# Fitting a minibinder to a hemerythrin HHE cation binding region

The target is the hemerythrin HHE cation binding region from Nitrospira moscoviensis, and the binder is a helical protein of 81 residues.

Target sequence: MDEGMEMETENPIEMLKEDHQAVQDLFSRFEEADNRSRQRIADEALMMLEIHAKLEEDVVYPAIREGVGDDEMIDEALEEHHVATMLIKELHKMKPKDERYAAKFKVLSEMVRHHIEEEENETFPQAEKADIDWSEVGREATKMREKLMRKMGGGQQRKKAA

Starting design: QADAREEIRELEEEVREMLAAIGPDDEFGIAFLEVLLRVLEERDSRDFKNFRAFRRPVRRALRIIQSVLASERGSSSASSS

Modelled complex:
């Protein structure tokens, strides 16, 4: 009866921390990868960052802003998201073998690492002390992630089988 | 408002000076400075209500740039770091 899926657990902070670890692993793998692998690693990282940022912006940050009452904290995080989003858009416009692709990806990775540190050392701890209904936020975040994964994976062009 | 505008302008000037001084082969430094300049230009104080929330991320980005550039120049024995 235990259907494997560790249940739709409901703590969005843990879900977000898992995303942080996965993206940082991709950053490390990009540093070690040769040119043939770099494009795929970067594309996966960009997609994970886009989904992660959307979950925070649409579900988690509004709950934290309301529960903590510190608008500046969330506005600061949103400015960091804006910069990351600009970089992601630029990387999407570049050619896979562009020499500046790796440099720009490294810029993104450094900014994301610092953003993650700020969240895990300051934003999330403050949010965990606030009176927030984490079960409800977690359900909303899980539903949003499933929707985004379907849109990004199924809405594109399903492509090619070879 | 005038204070925010002056601070953004000073940061833009600093970034432009760094871009003018950086070597053309330093791809990472150029990419980082170009991103930062675009962020500063986009966040002109005319259209920006929450300059206070903007300041800290920008100063952090500057520190990241300075740290990375210093590491790449490596003082002595620069062959290992």
């Amino acid at each position: 009866m235990d259907e494997g899926m560790e249940m739709e657990t409901e703590n969005p902070i843990e879900m977000l921390k898992e995303d942080h670890q996965a993206v940082q692993d991709l950053f490390s793998r990009f540093e070690e990868a040769d040119n043939r692998s770099r494009q795929r690693i970067a594309d996966e990282a960009l997609m994970m960052l886009e989904i992660h940022a959307k979950l925070e912006e649409d579900v988690v940050y509004p709950a934290i802003r309301e529960g903590v009452g510190d608008d500046e904290m969330i506005d600061e995080a949103l400015e960091e998201h804006h910069v990351a989003t600009m970089l992601i858009k630029e990387l999407h416009k570049m050619k896979p073998k562009d020499e500046r692709y790796a440099a720009k990806f490294k810029v993104l990775s450094e900014m994301v690492r610092h953003h993650i540190e700020e969240e895990e050392n300051e934003t999330f701890p403050q949010a965990e002390k606030a009176d927030i209904d984490w079960s409800e936020v977690g359900r909303e975040a899980t539903k949003m992630r499933e929707k985004l994964m379907r849109k990004m994976g199924g809405g594109q062009q399903r492509k090619k089988a070879a | 408002q005038a204070d925010a505008r002056e601070e953004i302008r000073e940061l833009e000037e600093e970034v432009r000076e760094m871009l003018a001084a950086i070597g053309p082969d330093d791809e990472f430094g150029i990419a980082f400075l170009e991103v930062l300049l675009r962020v500063l230009e986009e966040r002109d104080s005319r259209d920006f209500k929450n300059f206070r929330a903007f300041r800290r991320p920008v100063r952090r980005a500057l520190r990241i740039i300075q740290s990375v550039l210093a590491s790449e120049r490596g003082s002595s024995s620069a062959s290992s770091s």

The binder rests its second and third helices against a helical face of the target. On helix 2, Phe28, Ala31, Phe32, Val35 and Val39 cover a hydrophobic patch formed by the target's Val83, Met86, Leu87, Ala103, Val107 and Met111. Around it, the binder's Arg38, Arg43, Arg56 and Arg60 pair with target glutamates.

All structures and binding outcomes here come from computation, and none has been measured. Each mutant is made from, and compared with, the working design, meaning the best one so far.

## Mutant 1: positions 32 and 57

The first mutant changes phenylalanine 32 to leucine and proline 57 to tyrosine. Phe32 lies against the target's Val107 and Met111, while Pro57, on helix 3, meets Glu76 and Glu80.

Predicted binding is about the same, so neither replacement is kept. Leu32 holds only Val107, but Tyr57 reaches Glu80, Val83 and Met111. The tyrosine may make up for hydrophobic contact that the smaller leucine gives away.

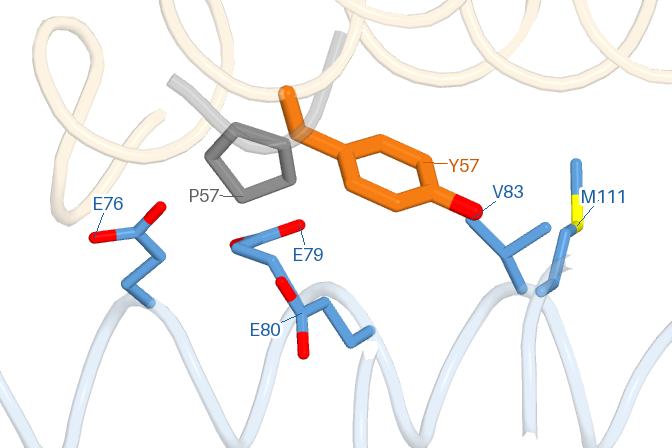
Proline 57 to tyrosine near the target's Glu80, Val83 and Met111, with the old side chain gray, the new one orange and target residues blue. Dashes in these pictures mark polar contacts in a single prediction; only those that persist from model to model count as bonds in the text.

## Mutant 2: position 42

Here the replacement is glutamate 42 to arginine. Glu42, on helix 2, forms a hydrogen bond with the target's His82.

This is predicted to weaken binding greatly, and the mutant is dropped. The model finds no reliable placement for the binder, so there are no new contacts to read. A long, positive side chain plausibly makes a poor partner for the histidine, especially with the binder's own arginines nearby.

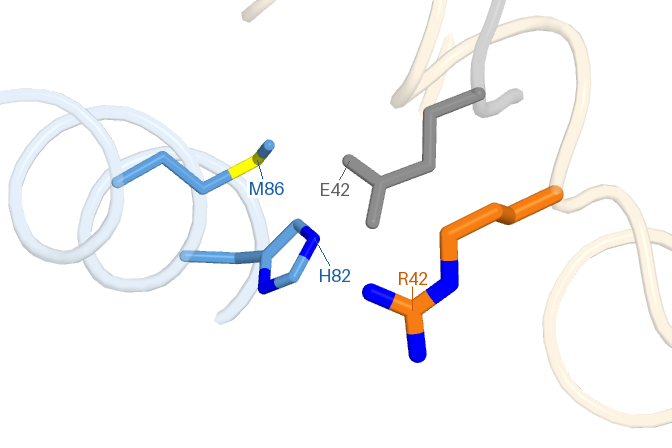
Glutamate 42 to arginine, with the target's His82 and Met86.

## Mutant 3: positions 60 and 64

Helix 3 receives arginine 60 to lysine and isoleucine 64 to leucine. Arg60 forms salt bridges with the target's Glu80 and Glu118, and both old residues touch His114.

The pair is predicted to strengthen binding and enters the working design. Lys60 lies along Glu118 and keeps that salt bridge, while Leu64 stays against His114. The new shapes may sit more comfortably, but the contacts show no obvious gain, and neither replacement can be credited alone.

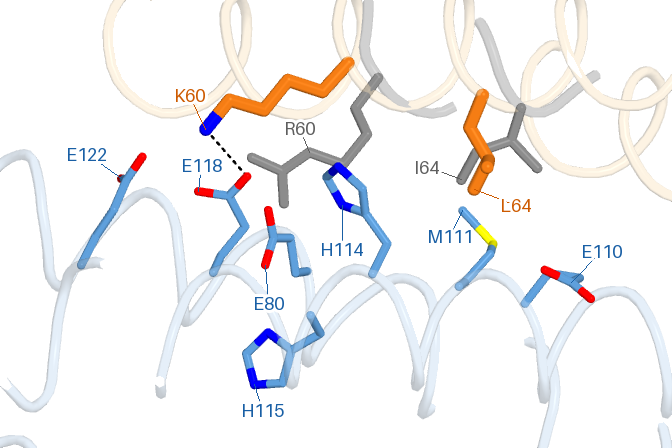
Arginine 60 to lysine and isoleucine 64 to leucine, near the target's Glu80, His114 and Glu118.

## Mutant 4: position 58

Next comes valine 58 to glutamine. Val58, on helix 3, has no consistent contact with the target.

Binding is predicted to strengthen, and Gln58 is carried forward. It forms a hydrogen bond with the target's Glu79, although the binder's Arg56 loses a salt bridge to Glu122. A longer, polar side chain probably suits this acidic neighborhood better than valine, whether or not that particular bond is the cause.

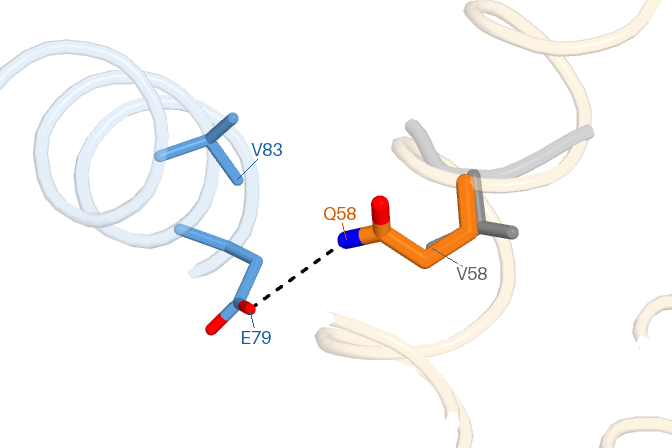
Valine 58 to glutamine, with the target's Glu79 and Val83.

## Mutant 5: positions 35 and 52

This mutant combines valine 35 to phenylalanine with arginine 52 to glutamate. Val35 touches the target's Leu87, and Arg52 only grazes Glu72.

Together they are predicted to strengthen binding, and both join the working design. Phe35 spreads across Val83, Met86, Leu87 and Met111. Glu52 remains at the fringe, while the binder's Asn50 gains a hydrogen bond to Glu72. Fuller coverage of the hydrophobic patch is the likeliest reason, though the ring is not tested by itself.

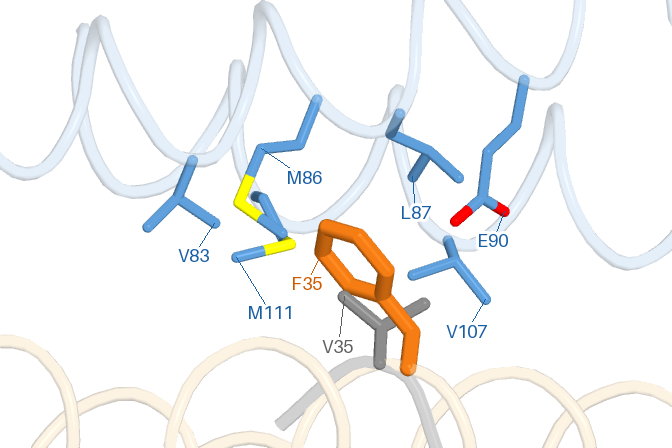
Valine 35 to phenylalanine among the target's Val83, Met86, Leu87 and Met111.

## Mutant 6: positions 45 and 56

The replacements are serine 45 to alanine and arginine 56 to lysine. Ser45 makes no lasting target contact, whereas Arg56 rests on the target's Glu76 and forms a salt bridge with it.

The prediction is for much weaker binding, so both are discarded. Ala45 stays clear of the target, and Lys56 pairs with Glu72 as well as Glu76. Elsewhere, the binder's Asn50 loses Glu72 and its Leu64 loses His114. The binder may have shifted, but the local contacts do not explain so large a drop.

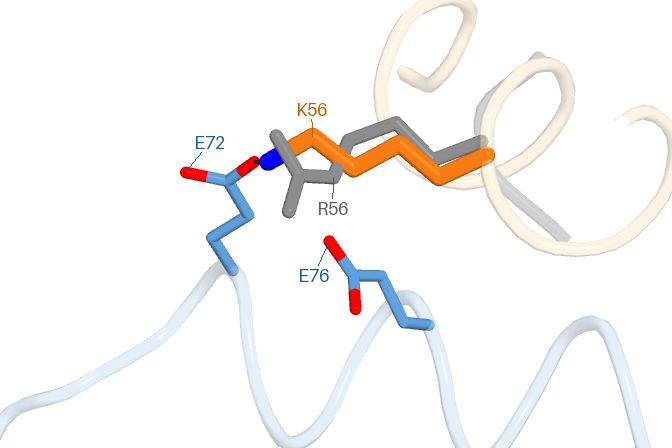
Arginine 56 to lysine, with the target's Glu72 and Glu76.

## Mutant 7: position 50

The loop between helices 2 and 3 receives asparagine 50 to glycine. Asn50 is hydrogen-bonded to the target's Glu72.

This is predicted to weaken binding sharply, and Asn50 stays. Gly50 makes no regular contact. The binder's Arg46 also gives up its bonds to Glu79 and His82, which Arg43 takes over, and Glu42 no longer lies against His82. The cost may come from this wider rearrangement more than from the missing asparagine bond.

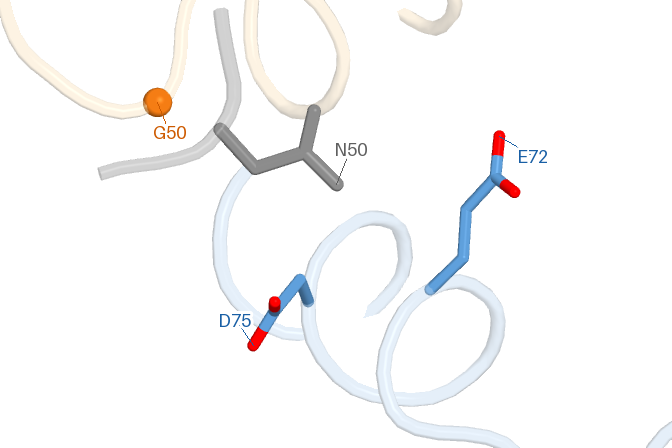
Asparagine 50 to glycine, near the target's Glu72 and Asp75.

## Mutant 8: positions 49 and 57

Now the changes are lysine 49 to arginine and proline 57 to valine. Lys49, in the loop, does not engage the target, while Pro57 sits against its Glu76, Glu79 and Glu80.

Predicted binding is essentially level, and the working design stands. Arg49 just brushes Asp75, and Val57 meets the same glutamates as proline, suggesting that either compact residue fits. The binder's Asn50 gains contact with Asp75, while Phe32 loses Met111 and Gln58 loses its bond to Glu79.

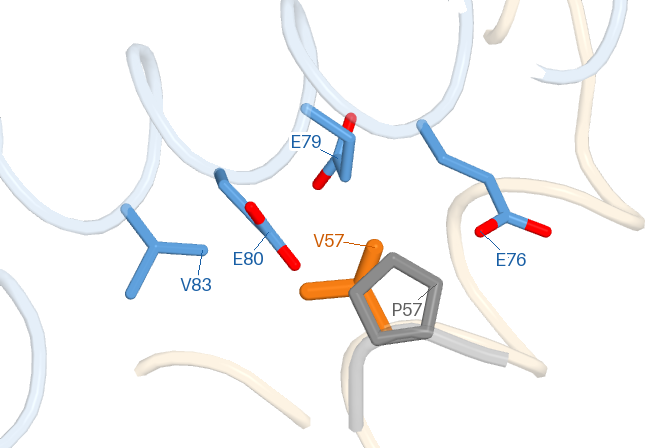
Proline 57 to valine, with the target's Glu76, Glu79 and Glu80.

## Mutant 9: position 47

The single replacement is aspartate 47 to glycine. Asp47 is a loop residue with no persistent target contact.

The change is predicted to weaken binding and is set aside. Gly47 does not reach the target either, yet the binder's Arg46 and Asn50 lose their hydrogen bonds to His82 and Glu72. Asp47 may help shape the loop that presents those neighbors.

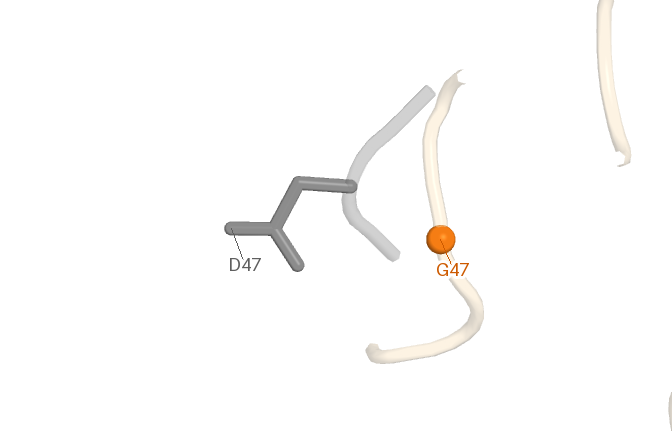
Aspartate 47 to glycine, with the old binder laid onto the new pose and no target residue close enough to draw.

## Mutant 10: position 61

On helix 3, the mutant changes alanine 61 to asparagine. Ala61 has no stable contact with the target.

Predicted binding hardly moves, so alanine remains. Asn61 only skims the target's Val83 and Met111. There seems to be room here, but a polar amide has little to offer those hydrophobic side chains.

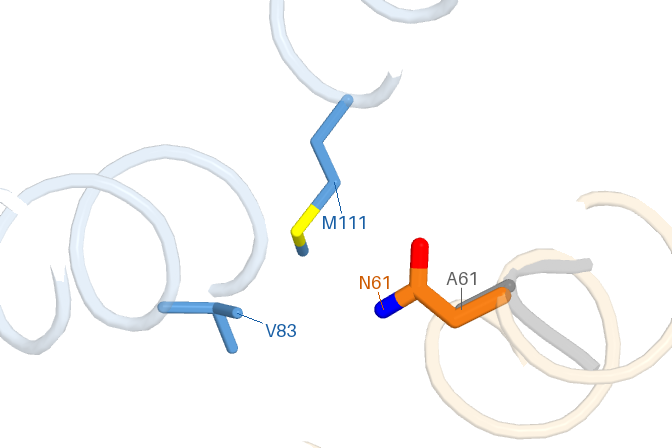
Alanine 61 to asparagine, near the target's Val83 and Met111.

## Mutant 11: position 42

This replacement is glutamate 42 to aspartate. In the working design, Glu42 hydrogen-bonds to the target's His82 and lies against both His82 and Met86.

Binding is predicted to stay about the same, and glutamate is retained. The shorter Asp42 scarcely reaches either residue, and the binder's Arg46 loses its hydrogen bond to His82. Set beside the arginine mutant, this suggests that negative charge matters more here than the exact bond.

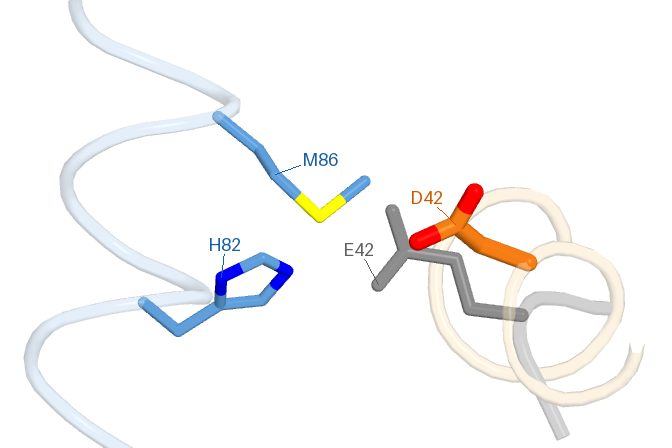
Glutamate 42 to aspartate, with the target's His82 and Met86.

## Mutant 12: positions 32 and 58

The mutant pairs phenylalanine 32 to threonine with glutamine 58 to valine. Phe32 covers the target's Val107 and Met111, and Gln58 bonds to Glu79.

The combination is predicted to weaken binding substantially and is dropped. Thr32 makes only glancing contact with Val107, and Val58 leaves the target. The binder's Arg43 replaces Arg46 at Glu79, and Asn50 releases Glu72. Both replacements probably contribute, since one strips hydrophobic cover and the other undoes an earlier gain.

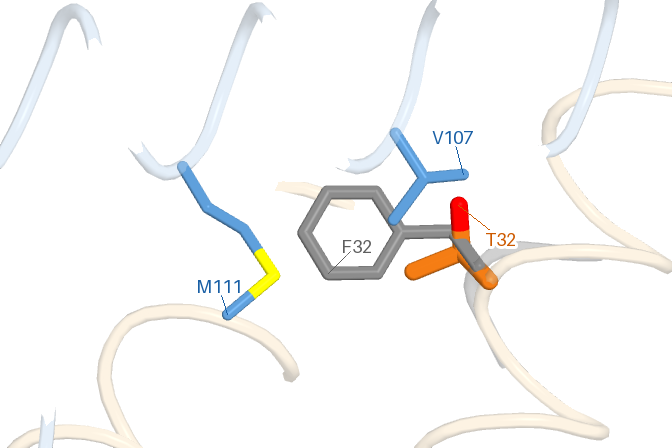
Phenylalanine 32 to threonine, with the target's Val107 and Met111.

## Mutant 13: position 32

The next change is phenylalanine 32 to arginine, again replacing the ring that lies on the target's Val107 and Met111.

Binding is predicted to weaken greatly, so Phe32 stays. Arg32 touches Val107 and gains a salt bridge with Glu110, but leaves Met111. Hydrogen bonds from the binder's Arg46 and Gln58 also disappear. A new charge pair apparently cannot pay for the loss of a hydrophobic side chain on this patch.

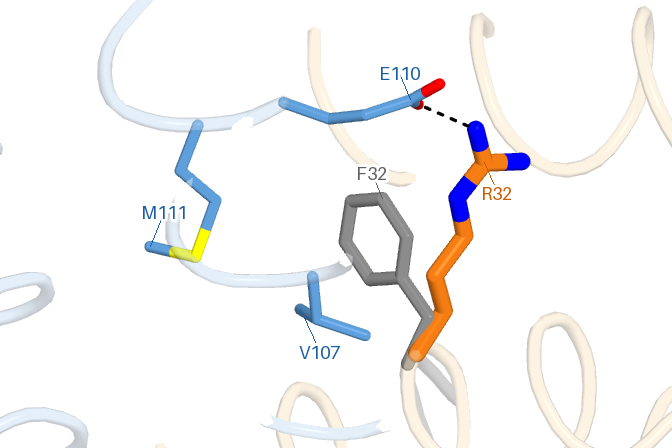
Phenylalanine 32 to arginine, with the target's Val107, Glu110 and Met111.

## Mutant 14: positions 28 and 71

Here the changes are phenylalanine 28 to valine and serine 71 to arginine. Phe28 lies across the target's Lys106, Val107 and Glu110, while Ser71, farther along helix 3, has no settled contact.

The mutant is predicted to weaken binding and is not kept. Val28 meets Ala103 and Lys106 but misses Val107 and Glu110, and Arg71 comes only marginally near Glu110. In the loop, Arg46 again yields Glu79 to Arg43, and Asn50 loses its bond. The missing ring is a plausible cause, though it is not isolated.

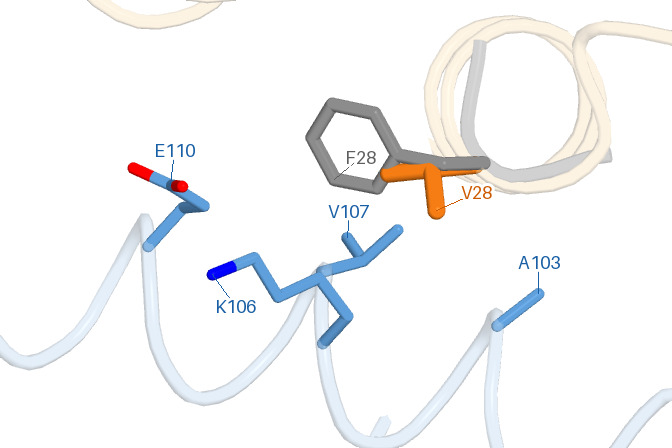
Phenylalanine 28 to valine, with the target's Ala103, Lys106, Val107 and Glu110.

## Mutant 15: positions 35 and 52

This mutant carries phenylalanine 35 to leucine and glutamate 52 to phenylalanine. Phe35 spans the target's Val83, Met86, Leu87 and Met111, and Glu52 is just within reach of Glu72.

Far weaker binding is predicted, and both are rejected. Leu35 loses Met86, and Phe52 finds no partner. The binder's Arg46 and Asn50 lose their polar links, despite new contacts from Ala31, Arg43 and Pro57. Leucine may underfill the patch, or the ring at 52 may disturb the adjoining loop.

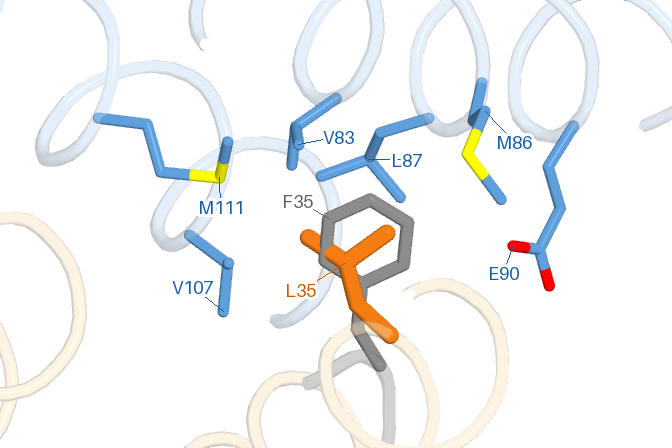
Phenylalanine 35 to leucine among the target's Val83, Met86, Leu87 and Met111.

## Mutant 16: positions 50 and 57

Asparagine 50 to glycine is now combined with proline 57 to valine. Asn50 bonds to the target's Glu72, and Pro57 touches Glu76, Glu79 and Glu80.

Predicted binding is about unchanged, and neither is adopted. Gly50 loses its bond, as does Gln58, while Val57 keeps proline's contacts. Unlike in mutant 7, the binder's Arg46 holds its place. Valine may let the region accommodate glycine, and the Asn50 bond itself appears dispensable.

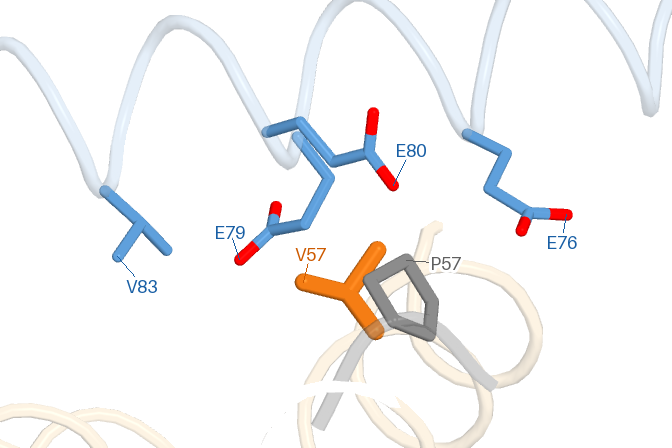
Proline 57 to valine beside the target's Glu76, Glu79, Glu80 and Val83.

## Mutant 17: positions 42 and 56

The replacements are glutamate 42 to leucine and arginine 56 to phenylalanine. Glu42 engages the target's His82 and Met86, and Arg56 pairs with Glu76.

This is predicted to weaken binding severely, and the mutant is discarded. Its position on the target is too uncertain for contacts to be assigned. Hydrophobic side chains probably make poor substitutes at these polar sites, although their separate effects are unknown.

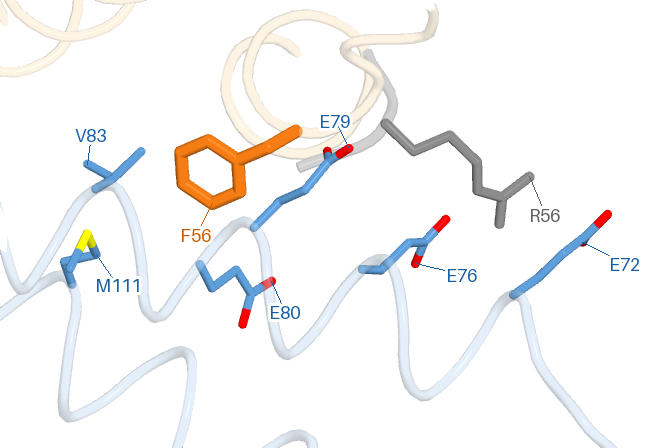
Arginine 56 to phenylalanine, with the target's Glu72, Glu76, Glu79 and Glu80.

## Mutant 18: positions 35 and 46

This mutant changes phenylalanine 35 to tyrosine and arginine 46 to glutamine. Phe35 sits on the hydrophobic patch, while Arg46 forms a salt bridge with the target's Glu79 and a hydrogen bond with His82.

The pair is predicted to weaken binding greatly and is not carried forward. Tyr35 bonds to the backbone of Val83 but loses Met86, and Gln46 disengages. The binder's Arg43 picks up Glu79 as Gln58 lets it go. Either a hydroxyl in hydrophobic surroundings or the loss of the loop arginine could be responsible.

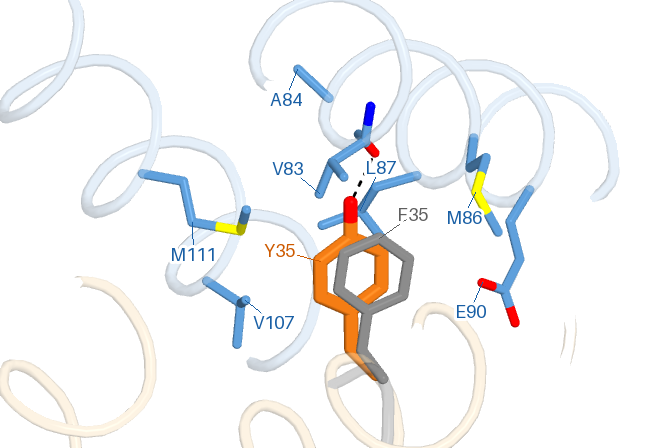
Phenylalanine 35 to tyrosine, with the target's Val83, Met86, Leu87 and Met111.

## What the target asks of a binder

The best design overall is mutant 5, which carries Phe35, Glu52, Gln58, Lys60 and Leu64. Its interface is modelled with confidence, and it is predicted to bind far more strongly than the start.

Final design: QADAREEIRELEEEVREMLAAIGPDDEFGIAFLEFLLRVLEERDSRDFKNFEAFRRPQRKALRLIQSVLASERGSSSASSS

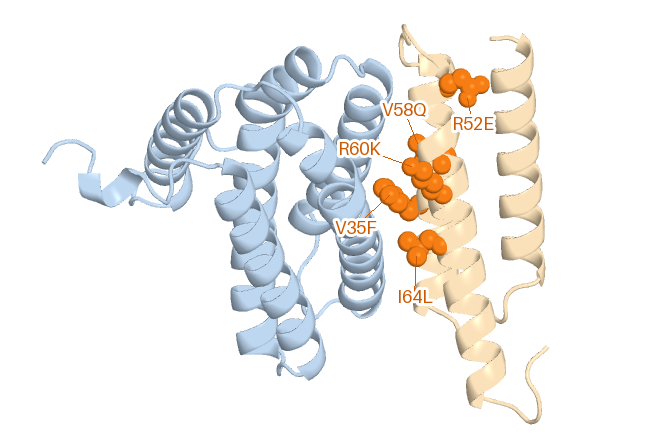
The final complex, with the target pale blue, the binder pale orange and side chains that differ from the start as orange spheres.

The predictions favor large hydrophobic side chains along helix 2, with phenylalanines at binder positions 28, 32 and 35 covering the target's Val83, Met86, Leu87, Val107 and Met111. Leucine at 32 is tolerated in company with Tyr57, but mutants with small or polar residues at these positions fare worse.

Around that patch, the predictions favor an acidic residue at binder position 42 beside the target's His82, and positive or polar groups facing the target's glutamates. Arg38 meets Glu90, Arg46 and Gln58 meet Glu79, Arg56 meets Glu76, and Lys60 meets Glu76 and Glu118, with Leu64 resting on His114. Positions 57 and 61 appear more forgiving.

The predictions argue against arginine at 32 or 42, against making 42 and 56 hydrophobic together, and against a lone glycine replacement at 47 or 50. On this target, an extra salt bridge or hydrogen bond is not expected to help if it costs hydrophobic cover or unsettles the loop.